Q: The target is a cell wall hydrolase from Pseudomonadota: MTPLTCLALAAFFESREHYQTPDAMAAVVAVVQNRVEDERYADTACGVVFADNQFPWASIVDKTAPKPKTNGAPDEWAWDAAVAVAEDALSGNGLEITSTHFRTEGKPQFWESEYEFDGCIGGNCFFTNDTPWR

The starting binder is a nanobody, numbered sequentially along its chain: EVQLQESGGGLVQAGGSLRLSCAASGSTLSKNVAGWYRQAPGKQREVVAVIFASGFTLYVDSVKGRFTISRDNAKNTVYLQMNSLKPEDTAVYYCNVLGVRRLPPPEWGKGTLVTVSS

Modelled complex:
């Protein structure tokens, strides 16, 4: 699988219910790209996305046919938007945030009180853990 | 801080055309995802068209072939050319831009009213 596909999968599965605003997808993609630049994580988009226990949906992706099944026009739009967002990010036109973590809005996580809150978009809230070395 | 101003709305007969403009200040639109959205009375705001930094465009099915989103980088402006207008296109139209450096994204503007009479 290509970096484009792995970024698009993250955008789609993490933001598809908010498909009408591609900025939600762009924020997820920015997190993956920030992790790629962070020594604590894998150094490729696919390595970050498919790391054990990182993204529950990763285990159901058919890596030989990675485009997810779509259920009607909203899902088709969401996939096309996810691919376009991923392509912009890989071309250097991604959302410029520092976030490395996100969680569903309304479902607080134990780690978030220790991280810098960056804001919410598209049903997700984003946070920066800026300790990029060990 | 990005400021967005929509213009170009008005009253038009079915089958007519309008061109909406979204002028930005405080940031450059040329590398950003931009979109047009609309809200009819009593309904939620819905996406109409999006243009990506690459120039790739997406349209909601109900406007495909009739509406065209475009960007003029020299004027820092995004346009929506609306042709073959129908009464169901009647709504307040808003533009928005992907937040360029932070969350949350820019606030919605006042929009521009488009009324299509039969």
């Amino acid at each position: 699988m290509t970096p484009l596909t792995c970024l698009a999968l993250a955008a789609f599965f993490e933001s598809r219910e908010h498909y009408q605003t591609p900025d939600a997808m762009a924020a997820v993609v920015a997190v993956v790209q920030n992790r790629v630049e962070d020594e604590r994580y894998a150094d490729t988009a696919c390595g970050v996305v498919f790391a054990d226990n990182q993204f529950p949906w990763a285990s159901i992706v058919d890596k030989t046919a990675p485009k997810p099944k779509t259920n009607g026009a909203p899902d088709e739009w969401a996939w096309d938007a996810a691919v376009a967002v991923a392509e912009d990010a890989l071309s250097g036109n991604g959302l410029e945030i520092t976030s490395t973590h996100f969680r569903t809005e309304g479902k607080p996580q134990f780690w978030e009180s220790e991280y810098e809150f960056d804001g919410c978009i598209g049903g997700n809230c984003f946070f920066t853990n800026d300790t990029p070395w060990r | 801080e990005v400021q967005l101003q929509e213009s170009g709305g008005g009253l038009v007969q079915a089958g007519g055309s309008l061109r909406l403009s979204c002028a930005a200040s405080g940031s450059t639109l040329s590398k950003n995802v931009a979109g047009w959205y609309r809200q009819a009375p009593g309904k939620q705001r819905e996406v109409v068209a999006v243009i990506f930094a690459s120039g790739f465009t997406l349209y909601v099915d109900s406007v495909k072939g009739r509406f065209t989103i475009s960007r003029d980088n020299a004027k820092n402006t995004v346009y929506l050319q609306m042709n073959s207008l129908k009464p169901e296109d009647t709504a307040v139209y808003y533009c928005n831009v992907l937040g360029v450096r932070r969350l949350p994204p820019p606030e919605w503007g006042k929009g521009t009213l488009v009324t299509v009479s039969s």

A: All structures and effects here are computed, not measured in experiments.

Q: The first step puts arginine in place of the binder's Ala53, glycine in place of Arg102 and tryptophan in place of Pro104. Ala53, in CDR2, has a backbone hydrogen bond to the target's Asp88 and rests on Asn93; the others, in CDR3, only graze the target. Should I prioritize this variant?

A: No, predicted binding falls, so the starting design remains the current lead. Arg53 adds a salt bridge to Asp88, but Trp104 makes little contact and Gly102 none that lasts. The binder's Phe52 also loses the target's Ala81, and Pro105 loses Ile121. These losses may outweigh the gains, though no single mutation can be blamed.

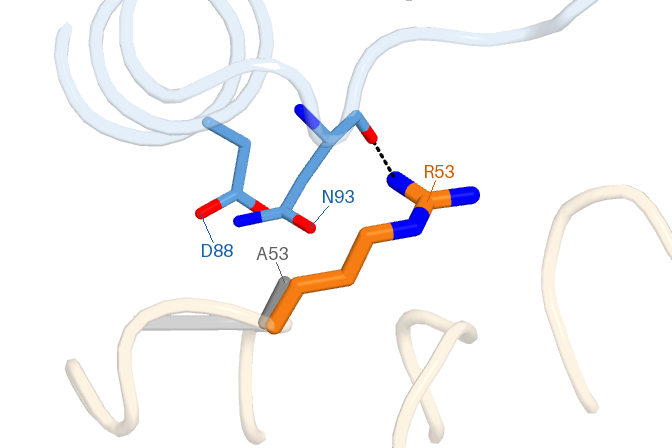
Arginine in place of Ala53 beside the target's Asp88 and Asn93, with the old side chain gray, the new one orange and target residues blue. Throughout, dashed lines are the polar contacts of just the one model drawn; the discussion ignores those that don't recur across predictions.

Q: The binder's Phe52, in CDR2, lies against the target's Pro22, Ala81, Ala84 and Val85. How would isoleucine in place of Phe52 change engagement?

A: It sharply weakens predicted engagement, leaving no reliable binding pose. Isoleucine is hydrophobic too, but probably cannot cover this helical patch as a flat ring does.

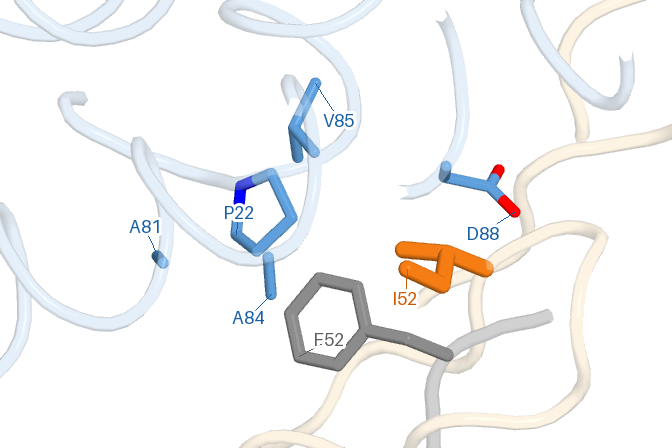
Isoleucine in place of Phe52, with the target's Pro22, Ala81, Ala84 and Val85.

Q: The binder's Val100, in CDR3, only brushes the target's Leu95 and Glu96. Would arginine in place of Val100 tighten or loosen the grip?

A: Tighten it, by prediction, and this becomes the current lead. Arg100 forms a salt bridge and a backbone-to-backbone hydrogen bond with Glu96, bonds to the backbone of Gly92 and lies against Asn93. Its length and positive charge seem to suit this acidic loop.

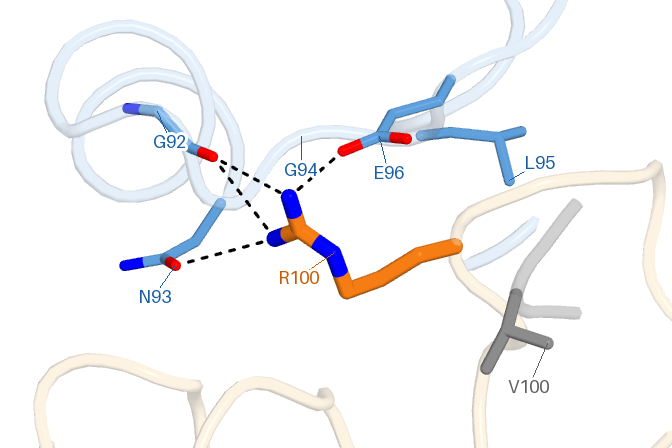
Arginine in place of Val100, with the target's Gly92, Asn93 and Glu96.

Q: Should histidine in place of the binder's Phe52, on that nonpolar patch around the target's Ala84, be considered a gain-of-binding variant?

A: No, the modelled loss is large, and no convincing pose emerges. Histidine keeps a ring, but one likely too small and polar for this surface.

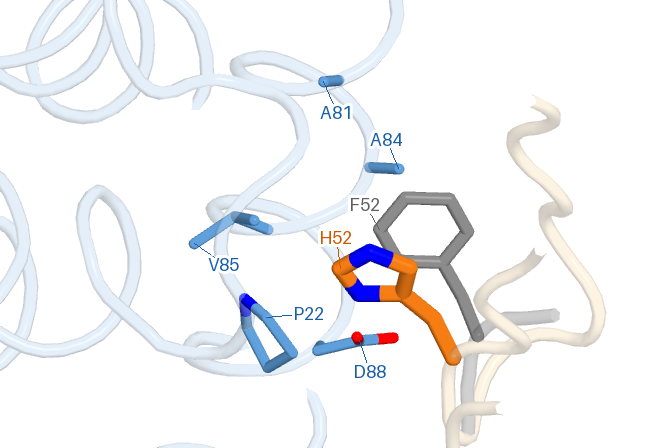
Histidine in place of Phe52, with the target's Pro22, Ala81, Ala84 and Val85.

Q: Next come glycine in place of the binder's Ala53, threonine in place of Arg100 and lysine in place of Arg101. Ala53 touches the target's Asp88 and Asn93, and both arginines pair with Glu96. Is this one to prioritize?

A: No, binding is expected to fall. Lys101 keeps its salt bridge and Gly53 its backbone bond, but Gly53 loses alanine's packing and Thr100 merely skims the target's Leu95. Losing Arg100's bonds is a plausible cause, though not isolated here.

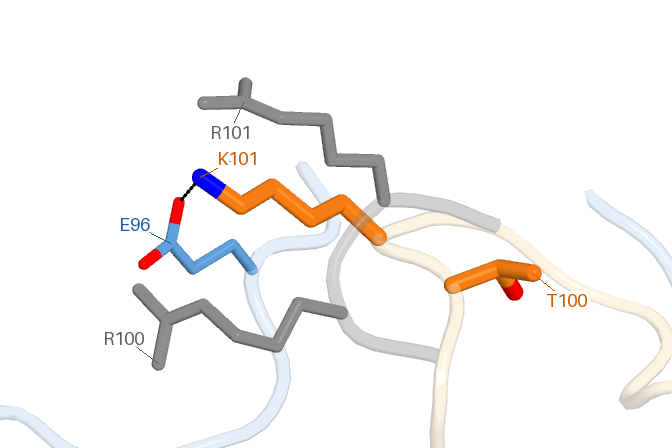
Threonine in place of Arg100 and lysine in place of Arg101 near the target's Glu96, with the old binder laid onto the new pose.

Q: Take isoleucine in place of the binder's Phe52, lysine in place of Ser54 and asparagine in place of Arg102. Phe52 covers the nonpolar patch, Ser54's backbone bonds to the target's Asp88, and Arg102 grazes Leu95 and Ile97. What happens to engagement?

A: It is predicted to weaken greatly, with no dependable pose. Ile52 does that alone, so this says little about the other mutations.

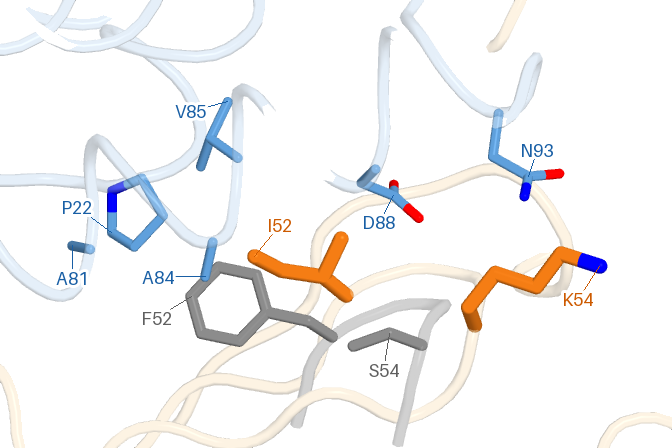
Isoleucine in place of Phe52 and lysine in place of Ser54, with the target's Pro22, Ala84, Val85 and Asp88.

Q: What about tryptophan in place of the binder's Leu58, asparagine in place of Arg101 and arginine in place of Leu103? Leu58 meets the target's Trp77, Asp80 and Ala81, Arg101 pairs with Glu96, and Leu103 sits on Ile97, Gly119 and Phe126. Tighter or looser?

A: Much looser in the prediction, which finds no trustworthy pose. Crowding at 58, a lost charge pair at 101 and a charge on a hydrophobic surface at 103 could each contribute.

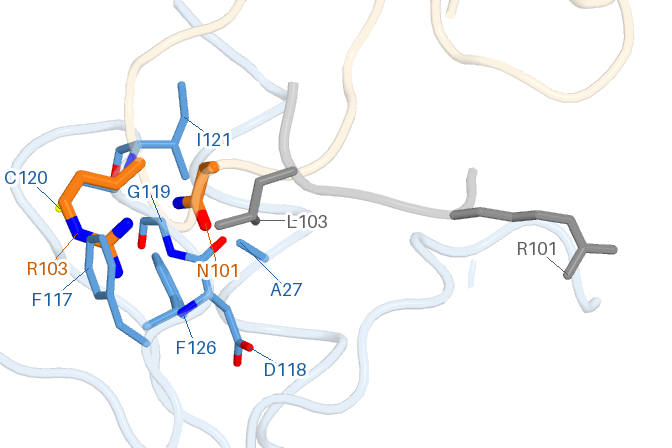
Asparagine in place of Arg101 and arginine in place of Leu103, laid onto the earlier design's pose, with the target's Gly119, Ile121 and Phe126.

Q: Does serine in place of the binder's Phe52, facing the target's Pro22 and the helix bearing Val85, count as a gain of binding?

A: No, it loses heavily in predicted binding, and the pose becomes uncertain. A small polar side chain presumably leaves the patch uncovered.

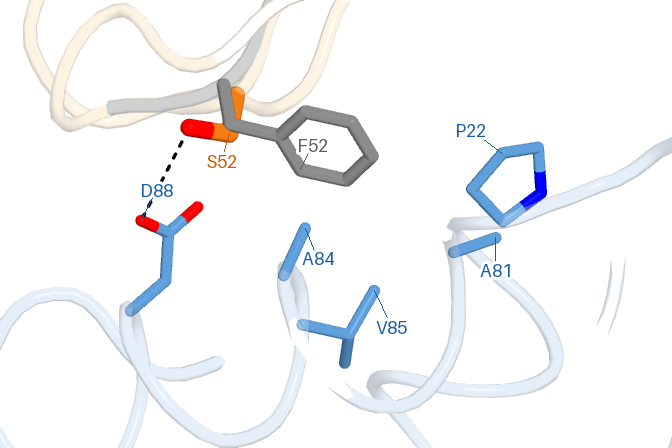
Serine in place of Phe52, with the target's Pro22, Ala81, Ala84 and Val85.

Q: The binder's Leu58, in CDR2, rests on the target's Trp77, Asp80 and Ala81. Should I prioritize isoleucine in place of Leu58?

A: No, computed binding drops. Ile58 keeps Trp77 and Ala81 but loses Asp80, and new contacts from the binder's Phe52 and Ser54 to the target's Asp88 do not compensate. Branching nearer the backbone may fit this helix less well.

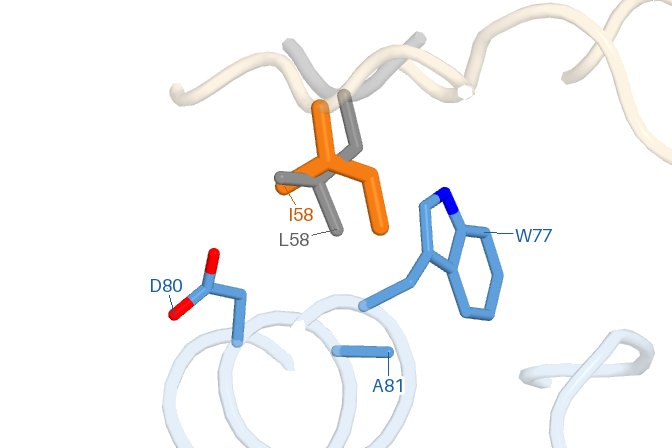
Isoleucine in place of Leu58, with the target's Trp77, Asp80 and Ala81.

Q: This step has isoleucine in place of the binder's Val50, asparagine in place of Ala53 and phenylalanine in place of Arg100. Val50 touches the target's Pro22 and Trp77, Ala53 meets Asp88 and Asn93, and Arg100 holds the Glu96 loop. How does engagement change?

A: Modelled engagement weakens greatly. Ile50 keeps valine's partners, and Asn53 keeps the backbone bond but stops packing against Asp88. Phe100 only brushes the target's Leu95. Its ring cannot supply arginine's polar bonds, which probably accounts for part of the drop.

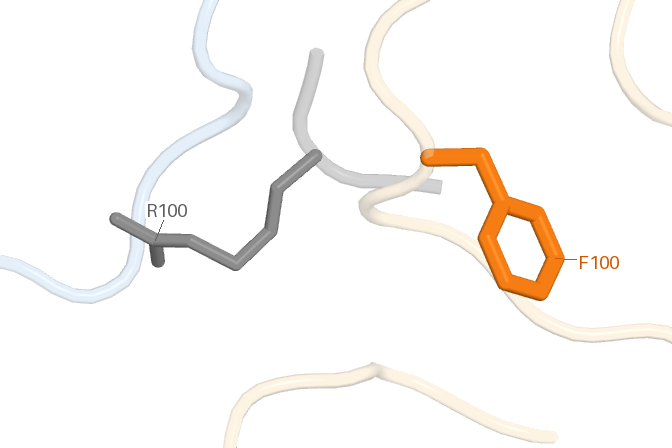
Phenylalanine in place of Arg100, with the old binder laid onto the new pose and no target residue close enough to draw.

Q: The binder's Leu103, in CDR3, contacts the target's Ile97, Gly119 and Phe126. Would isoleucine in place of Leu103 tighten or loosen the grip?

A: Likely neither; predicted binding is about the same, and the current lead stays. Ile103 keeps those contacts and adds the target's Asp118 and Ile121. This surface apparently accepts either hydrophobic shape.

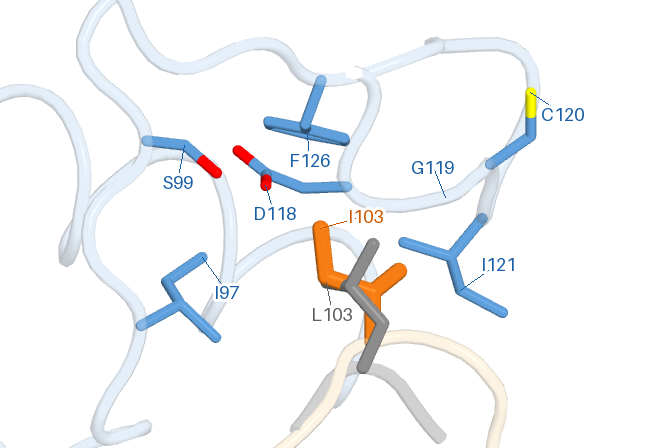
Isoleucine in place of Leu103, with the target's Ile97, Gly119, Ile121 and Phe126.

Q: Consider lysine in place of the binder's Arg101, valine in place of Arg102 and histidine in place of Leu103. Arg101 pairs with the target's Glu96, Arg102 skims Leu95 and Ile97, and Leu103 covers the patch around Phe126. Is this a gain-of-binding variant?

A: No, a large loss is predicted. Val102 settles against Ile97, but His103 leaves the hydrophobic patch and only grazes the target's Asp118, while Lys101 makes no salt bridge. Since lysine keeps that bridge in an earlier step, its altered neighbors may be displacing the loop.

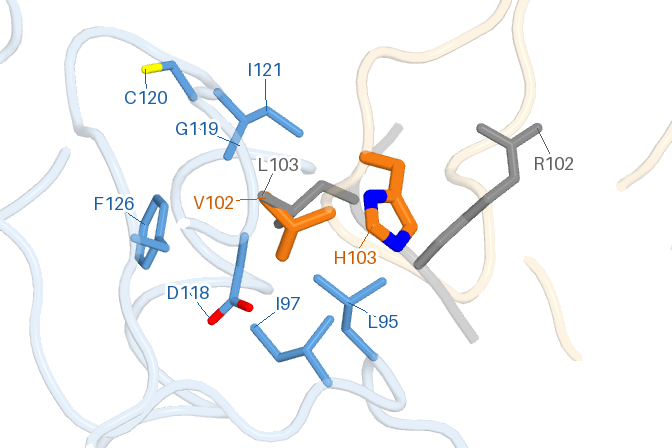
Histidine in place of Leu103 and valine in place of Arg102, with the target's Ile97, Asp118 and Phe126.

Q: The binder's Arg101 lies against the target's Glu96 and forms a salt bridge with it. Does phenylalanine in place of Arg101 deserve priority?

A: No, expected binding falls. Phe101 still touches Glu96 but has no charge to pair with it, and the binder's Arg100 loses its packing on the target's Asn93. Contact alone seems insufficient here.

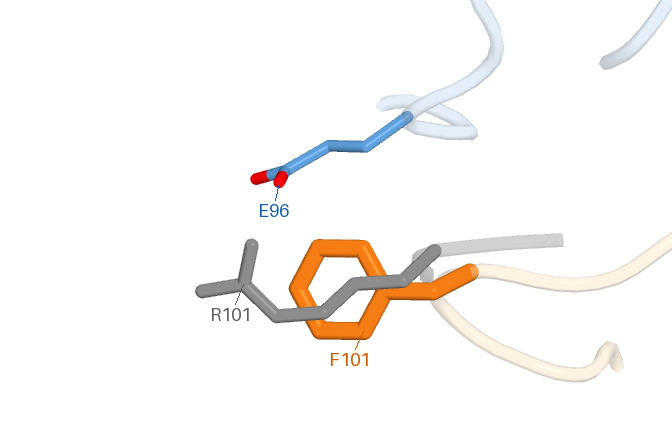
Phenylalanine in place of Arg101, with the target's Glu96.

Q: Now take isoleucine in place of the binder's Leu29, isoleucine in place of Val33 and threonine in place of Ser54. In CDR1, Leu29 has no steady contact and Val33 grazes the target's Pro22 and Asp88; Ser54's backbone bonds to Asp88. How would engagement change?

A: It strengthens in the prediction, making this the current lead. Thr54 keeps the backbone bond, adds a side-chain hydrogen bond to Asp88 and packs against it, as the binder's Phe52 now does too. Ile33 makes only glancing contacts and Ile29 none that persist. A closer fit around Asp88 is a likely reason, but the mutations are not tested separately.

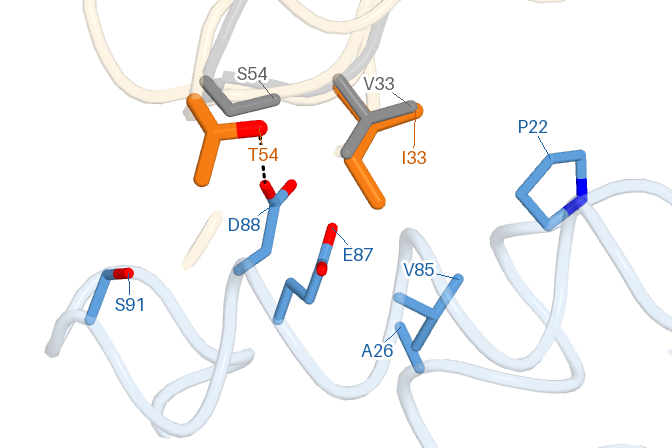
Threonine in place of Ser54 and isoleucine in place of Val33, with the target's Pro22, Val85 and Asp88.

Q: What of leucine in place of the binder's Phe52, phenylalanine in place of Leu58 and tryptophan in place of Tyr59? Phe52 spans the nonpolar patch, Leu58 meets the target's Trp77, Asp80 and Ala81, and Tyr59 brushes Trp77. Does the grip tighten or loosen?

A: The predicted grip loosens greatly. Leu52 retains only the target's Val85 and Asp88. Phe58 picks up Pro22 and Ala84 but loses Asp80, and Trp59's backbone bonds to Trp77, while the binder's Val47 and Val50 lose that residue. The interface seems to shift, and a ring at 58 apparently does not make up for the one removed at 52.

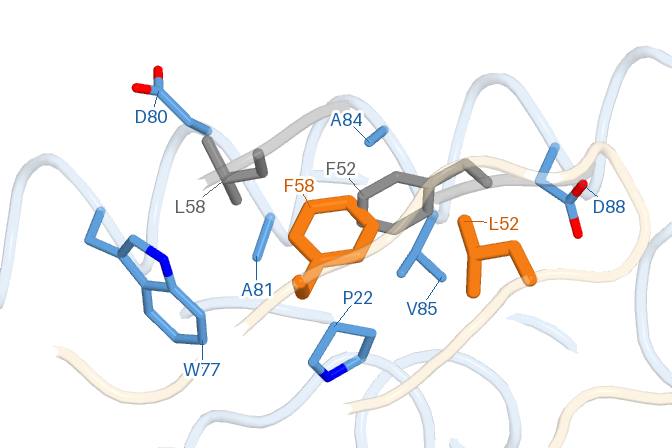
Leucine in place of Phe52 and phenylalanine in place of Leu58, with the target's Pro22, Trp77, Ala84 and Val85.

Q: Which design is best overall?

A: The one carrying Ile29, Ile33, Thr54 and Arg100, with a confidently modelled interface and far better predicted binding than the start: EVQLQESGGGLVQAGGSLRLSCAASGSTISKNIAGWYRQAPGKQREVVAVIFATGFTLYVDSVKGRFTISRDNAKNTVYLQMNSLKPEDTAVYYCNVLGRRRLPPPEWGKGTLVTVSS

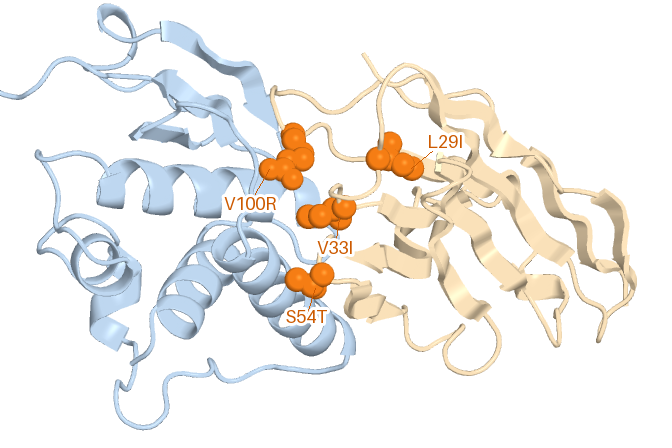
The final complex, with the target pale blue, the binder pale orange and side chains that differ from the start as orange spheres.

Q: What does this target want from a binder?

A: The predictions favor a large nonpolar ring at binder position 52 over the target's Pro22, Ala81, Ala84 and Val85, with leucine at 58 against Trp77, Asp80 and Ala81. At the target's Asp88, they favor backbone hydrogen bonds from 53 and 54, probably helped by threonine at 54. In CDR3, they favor arginines at 100 and 101 for the target's Glu96 loop, and leucine or isoleucine at 103 for Ile97, Ile121 and Phe126. They argue against replacing Phe52, branching near the backbone at 58 and removing the charge at 100 or 101, and, less certainly, against polar side chains at 103.